# Nanobody design against an Algoriphagus response regulator

Target, a response regulator from Algoriphagus (possibly one domain of it): MLPKKIIAIDDDPICILITKKLLEKSGLIGEGVSFKSFNSPREGLTHLINELSFSKGEVILILDINMPELSGFDILNEIKSEFTDNLHVFMLTSSISMAHREMANEYKLIKGYFNKPLNKESIEILKTYLSK

Starting nanobody, numbered sequentially along its chain: QVQLQESGGGLVQAGGSLRLSCAASGIFSDIELIAWYRQTPGKQRERIAIILRSRLPAYVDSVKGRFTISRDDAKNTMYLQMNSLIPEDTAVYYCNLHEIVGGTKVEFWGRGTQVTVSS

Predicted structure:
Amino acid sequence: MLPKKIIAIDDDPICILITKKLLEKSGLIGEGVSFKSFNSPREGLTHLINELSFSKGEVILILDINMPELSGFDILNEIKSEFTDNLHVFMLTSSISMAHREMANEYKLIKGYFNKPLNKESIEILKTYLSK
Amino acid sequence: QVQLQESGGGLVQAGGSLRLSCAASGIFSDIELIAWYRQTPGKQRERIAIILRSRLPAYVDSVKGRFTISRDDAKNTMYLQMNSLIPEDTAVYYCNLHEIVGGTKVEFWGRGTQVTVSS
Repeated sequence: MLPKKIIAIDDDPICILITKKLLEKSGLIGEGVSFKSFNSPREGLTHLINELSFSKGEVILILDINMPELSGFDILNEIKSEFTDNLHVFMLTSSISMAHREMANEYKLIKGYFNKPLNKESIEILKTYLSK
Repeated sequence: QVQLQESGGGLVQAGGSLRLSCAASGIFSDIELIAWYRQTPGKQRERIAIILRSRLPAYVDSVKGRFTISRDDAKNTMYLQMNSLIPEDTAVYYCNLHEIVGGTKVEFWGRGTQVTVSS
């Protein structure tokens, strides 16, 4: 059984806690699916690159857009040319923006663009990328 | 065409250090990623360290804290500093370079250099 991982990068620790609790309640974390989170964008990026470079399995990245020092798009620009085969990205933001939606459409690895917090519909979409 | 040449391998006692070099020659346009791999007999080649164009490095857990990858663009040379070596580090080490040409990734490999760590 190939391991599957959900990685969340969000500078707000409350948003991370809420995301984790919603994923746990929905049964997405536990049996063959691990969860790891980072409130430092740089630490999150470092871990993400390690995971994509050295581990096998599917990775779901739940990624905040507006973060200090490194935006969610800055993180994606570091990885988009090298690490695409088993990575699925979901942008999660407190404020939907037409400009950010247009930017997100330029990235093939972005599979969803959602408001915080995750709702039932977005969780069902996440399930489709974990059910292999 | 880019050609890669590794050097700096050899025999070292456990606890020792080695510095591997990978000299790149030829015409290249845009280096996206540089990596070091190693291979022990009977096993698949494994990637152990990478460094991106942004200079962000990443390491497999077995070498983290002991090995450091770096690049010197002025000399077209990449390095792997290997400290606190253990016998399990014995392998052939390969450098690997990814270049983007016209939006397409092109990959180059060196011929490898042997590192032997004696107990």

All structures and binding effects here are predicted rather than measured, and may be mistaken.

## CDR1 and CDR2

Problem: The starting binder has no reliable pose, so its E32 and I50 have no assignable contacts. What does E32N/I50V do?

Solution: The result is a large predicted gain, and this candidate becomes the template. N32 hydrogen-bonds to and rests against target E82, while V50 grazes target S53 and F54. Removing a negative charge near a glutamate plausibly helps, though neither replacement is tested alone.

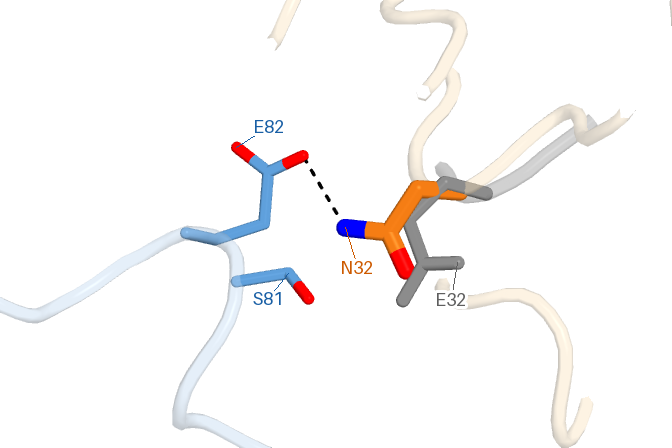
E32N near target S81 and E82, with the old side chain gray, the new one orange and target residues blue. In every panel, a dashed line is a polar contact in that particular model; the discussion ignores those that don't recur across predictions.

Problem: Binder L56 lies against target L45 and I49, and the Y59 backbone hydrogen-bonds to target N50. How does L56F/Y59D fare?

Solution: It is predicted to be very damaging. No dependable pose emerges, so contacts cannot explain the loss.

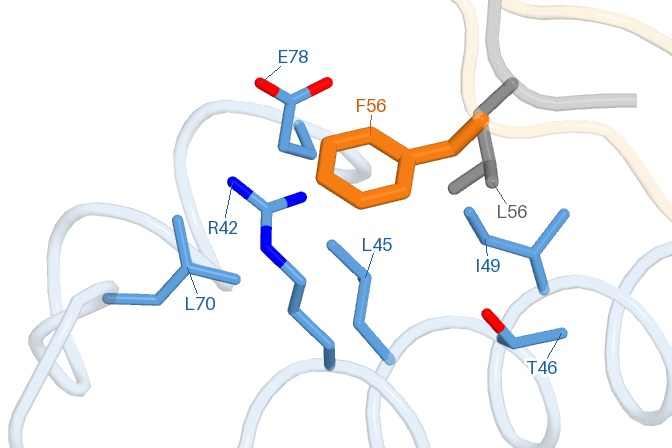
L56F beside target L45, T46 and I49.

Problem: Binder S54 hydrogen-bonds to target E78. What if S54A/L56F/Y59S changes it along with L56 and Y59?

Solution: The predicted effect is strongly negative. F56 still meets target L45 and I49 and adds E78, and S59 keeps the backbone bond, but A54 makes no lasting contact. The missing serine hydroxyl is one likely cost.

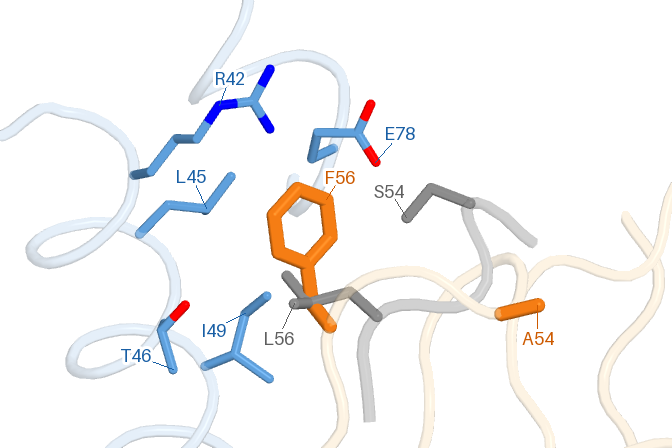
L56F and S54A with target L45, I49 and E78.

Problem: Binder L52 and L56 both touch target I49, and L56 also reaches L45. What comes of L52I/L56I?

Solution: The pair is predicted to be tolerated, with little change, and the template stays. I52 holds target I49, while I56 keeps only L45. Isoleucine preserves leucine's size and hydrophobicity, which probably suffices here.

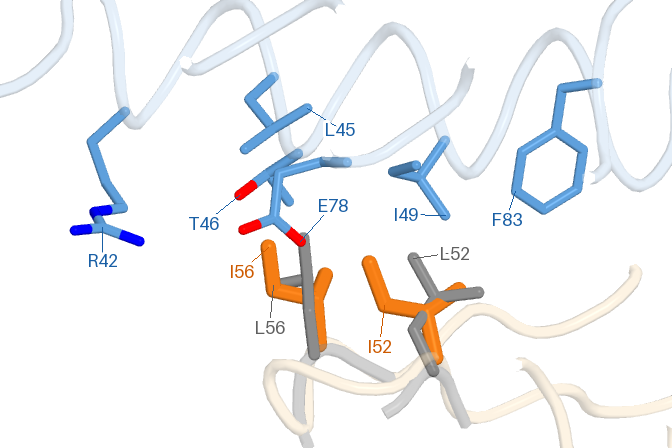
L52I and L56I with target L45 and I49.

## CDR3 and its neighboring loops

Problem: Binder L52 touches target I49, while H98 hydrogen-bonds to target E82 and K105 forms a salt bridge with it. What does L52W/H98Y/K105H do?

Solution: A large predicted loss follows. W52 spreads over target I49, L52, I79 and E82 and hydrogen-bonds to target S53. However, Y98 has no stable partner, and H105 rests on target F83. The extra packing apparently cannot offset the lost polar links to E82.

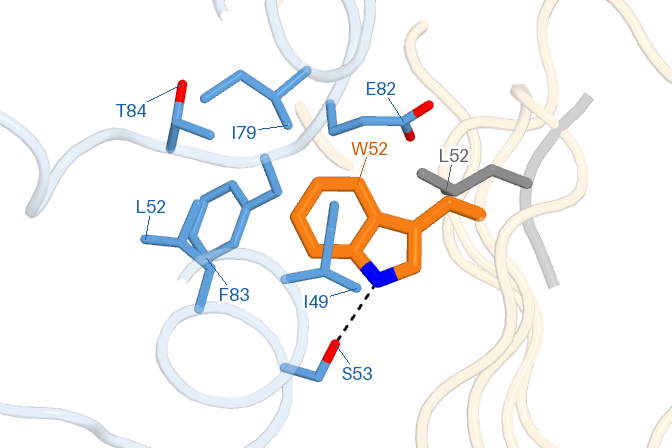
L52W among target I49, L52, S53, I79 and E82.

Problem: How do the same binder positions, touching target I49 and E82, respond to L52N/H98N/K105H?

Solution: This is predicted to be highly damaging, and the binder cannot be reliably placed. Asparagine is probably a poor partner for target I49, and a mostly neutral histidine a weak substitute for lysine.

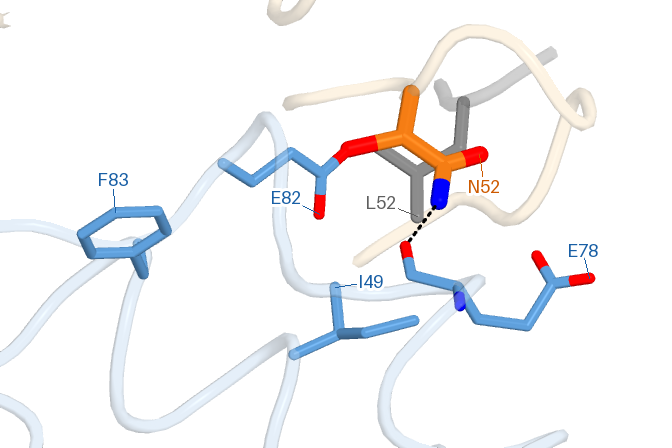
L52N near target I49, E78 and E82.

Problem: Binder L33 rests against target E82, and S54 bonds to target E78. What happens with L33I/S54D?

Solution: The predicted loss is large, and the pose becomes uncertain. Aspartate could repel the glutamate that serine bonded to, although I33 may also contribute.

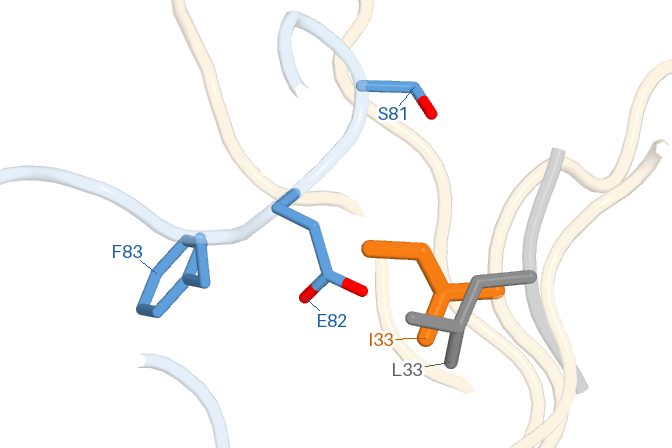
L33I beside target S81, E82 and F83.

Problem: Binder L52 and L56 cover target I49, and K105 pairs with target E82. What is the effect of L52N/L56M/K105R?

Solution: The predicted effect is sharply negative, with no trustworthy pose. M56 stays hydrophobic and R105 stays positive, making polar N52 the natural, though unproven, suspect.

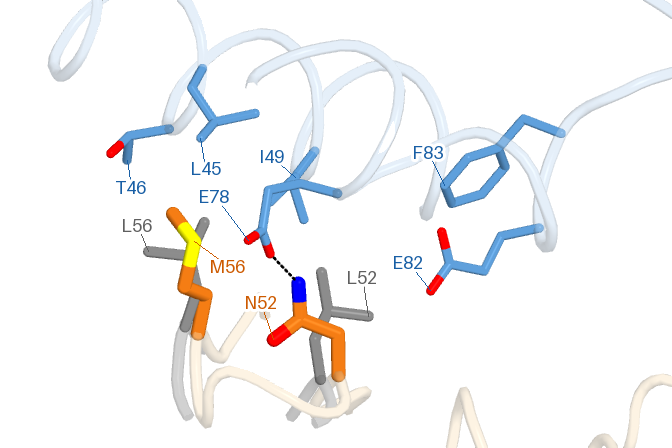
L56M and L52N with target L45, I49 and E78.

Problem: Binder L52, Y59 and K105 contact target I49, N50 and E82, respectively. How does L52R/Y59V/K105R compare?

Solution: It brings a large predicted loss and no settled pose. A charge beside hydrophobic target I49 may be costly, but the other replacements cannot be cleared.

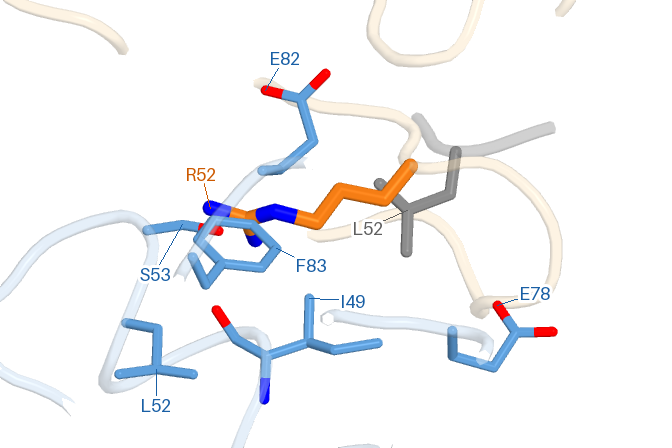
L52R, laid onto the template's pose, near target I49, E78 and E82.

## CDR1 and CDR2 around the target's glutamates

Problem: Binder L33, L52 and S54 meet target E82, I49 and E78, respectively. What does L33E/L52I/S54R do?

Solution: The combination is predicted to be severely damaging and leaves the pose unresolved. I52 was tolerated in an earlier pair, so likelier causes are E33 repelling target E82 or R54 crowding the serine's space.

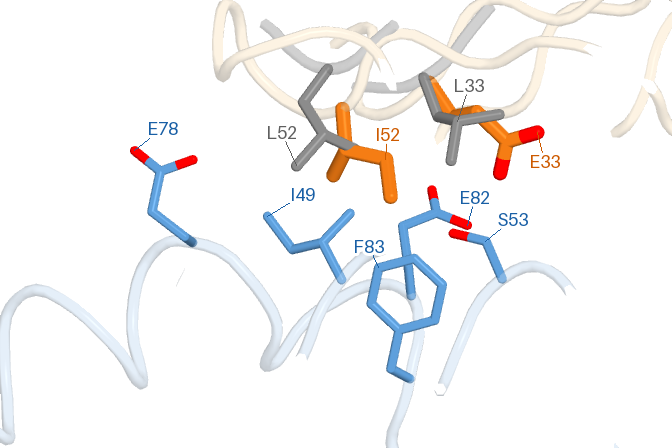
L52I and L33E, laid onto the template's pose, with target I49 and E82.

Problem: Binder L33 touches target E82, while S54 and Y59 bond to target E78 and N50. What follows from L33I/S54I/Y59L?

Solution: A large loss is predicted, with no credible pose. Isoleucine cannot supply the serine's hydroxyl bond, which may be part of the reason.

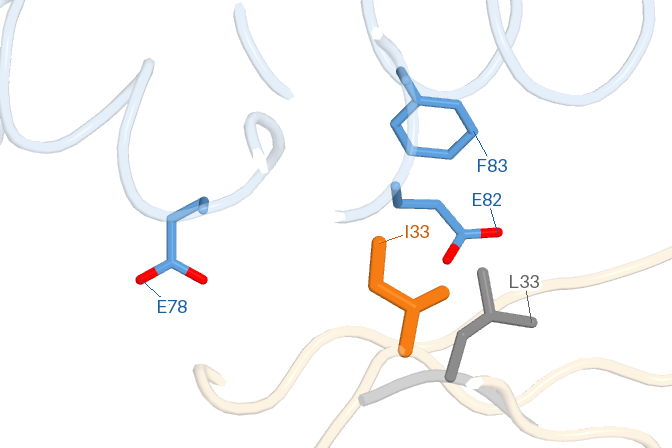
L33I near target E78, E82 and F83.

Problem: Binder N32 hydrogen-bonds to target E82, and the Y59 backbone to target N50. How does N32R/Y59L fare?

Solution: The predicted effect is plainly negative. R32 bonds to target S81 and the N77 backbone and touches E82, but forms no salt bridge. L59 only skims target N50 and F54, so the lost backbone bond may outweigh the new ones.

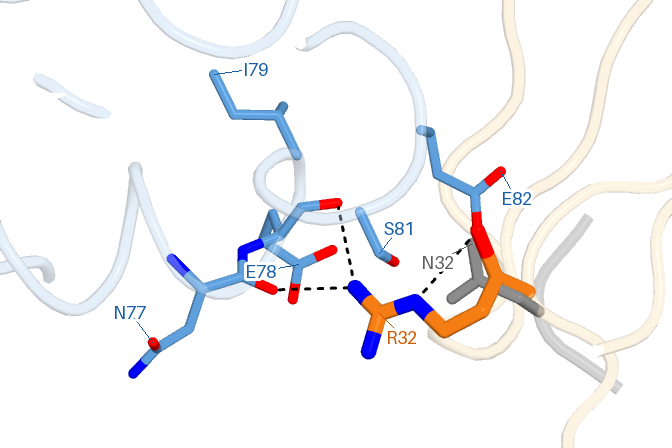
N32R with target N77, S81 and E82.

## The three loops across the helices and the adjoining turn

Problem: Binder L56 touches target L45 and I49, A58 touches target I49 and N50, and H98 bonds to target E82. What does L56I/A58G/H98K do?

Solution: It is predicted to be strongly advantageous and becomes the template. I56 lies along target R42, L45 and T46, G58 brushes target N50 and F54, and K98 touches target S81 and forms a salt bridge with E82.

Binder K105 gives up its own bridge, N32 shifts from target E82 to E78 and the N77 backbone, and L33 gains target I49. Lysine's charge and glycine's small size may allow a closer fit, but no replacement is isolated.

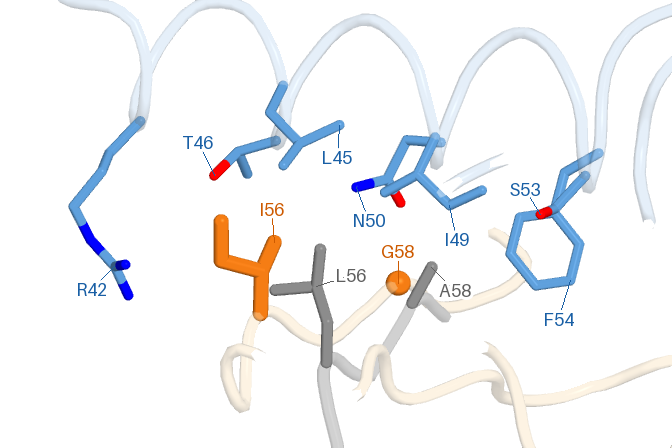
L56I and A58G along target R42, L45, T46, N50 and F54.

Problem: Binder L33 now touches target I49 and E82, L52 touches target L45, I49 and E78, and R53 grazes target E78. What about L33N/L52Y/R53P?

Solution: The predicted loss is large. N33 hydrogen-bonds to target S81 and E82, Y52 bonds to target S53 and E82, and P53 still grazes E78. Yet position 33 leaves target I49 and position 52 leaves L45, suggesting that added hydrogen bonds do not repay lost hydrophobic packing.

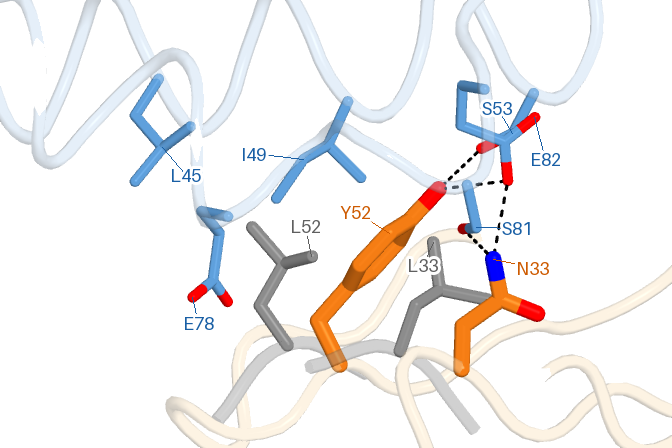
L52Y and L33N with target L45, I49, S53, S81 and E82.

Problem: Binder N32 and K105 bond to the backbones of target N77 and S81, respectively, and L52 spans target L45, I49 and E78. What does N32H/L52I/K105R change?

Solution: The predicted effect is strongly negative. R105 keeps lysine's contacts, but H32 only rests on target E82, and I52 retains only I49. Binder S54 also loses its backbone bond to target E78. This template may depend more on leucine's shape than the earlier one did, or the lost N32 bond may dominate.

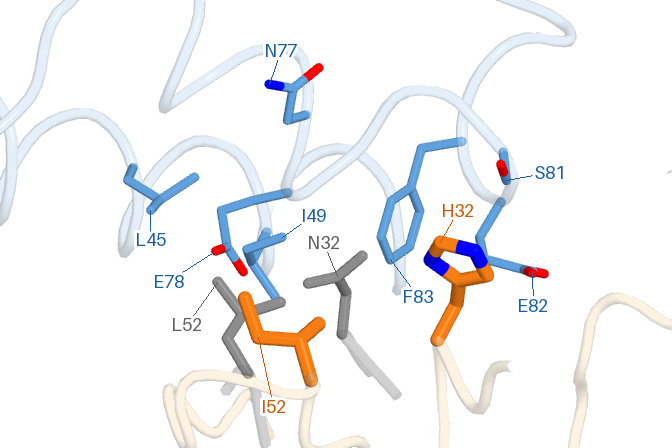
L52I and N32H with target L45, I49, N77, E78 and E82.

Problem: Binder V50 sits against target S53 and F54, R53 grazes target E78, and K98 pairs with target E82. How does V50P/R53A/K98Q fare?

Solution: It is predicted to be very damaging, with no reliable placement. Glutamine cannot form the salt bridge, and proline may distort the binder's strand.

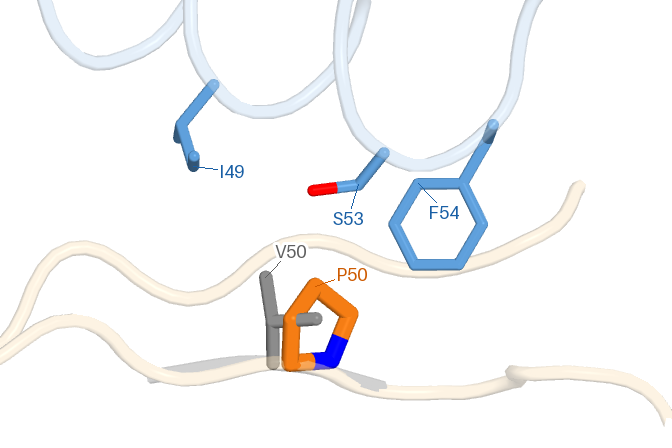
V50P, laid onto the template's pose, near target I49, S53 and F54.

Problem: Binder V50 meets target S53 and F54, G58 brushes target N50 and F54, and the Y59 backbone bonds to N50. What comes of V50T/G58H/Y59F?

Solution: A large predicted loss results, and no dependable pose remains. Histidine may not fit where glycine sat, and threonine adds polarity beside target F54.

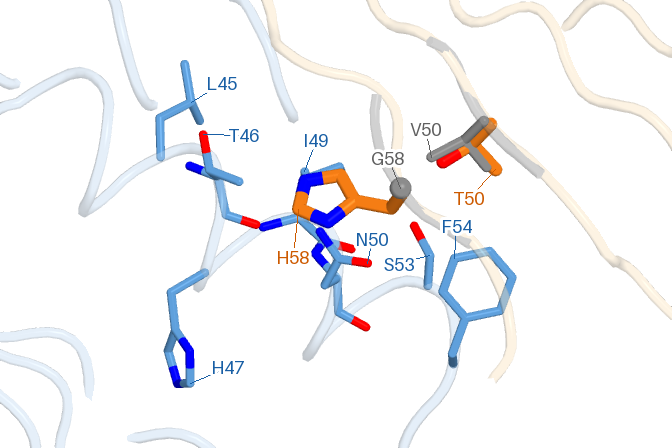
V50T and G58H, laid onto the template's pose, with target I49, N50, S53 and F54.

## The whole interface

The best design carries E32N/I50V/L56I/A58G/H98K, with a large predicted gain over the start and a confidently modelled interface.

Its sequence: QVQLQESGGGLVQAGGSLRLSCAASGIFSDINLIAWYRQTPGKQRERIAVILRSRIPGYVDSVKGRFTISRDDAKNTMYLQMNSLIPEDTAVYYCNLKEIVGGTKVEFWGRGTQVTVSS

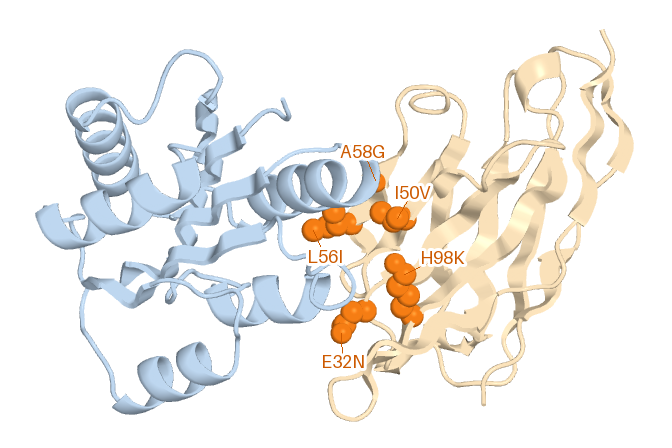
The final complex, with the target pale blue, the binder pale orange and side chains that differ from the start as orange spheres.

Along the target's helix, the predictions favor medium-sized aliphatic side chains: binder L33, L52 and I56 cover target L45 and I49, while V50 and framework V60 meet target F54. Small G58 sits beside Y59, whose backbone bonds to target N50.

The acidic patch appears to want hydrogen-bond donors and positive charge. Binder S54 bonds to target E78, N32 to the target N77 backbone and K105 to the target S81 backbone. Binder K98 and framework R47 both form salt bridges with target E82, and I100 rests on target K80.

The predictions disfavor acidic residues near the glutamates, polar or bulky residues at binder position 52, and replacing S54 or Y59. Because every candidate combines replacements, these preferences remain inferences.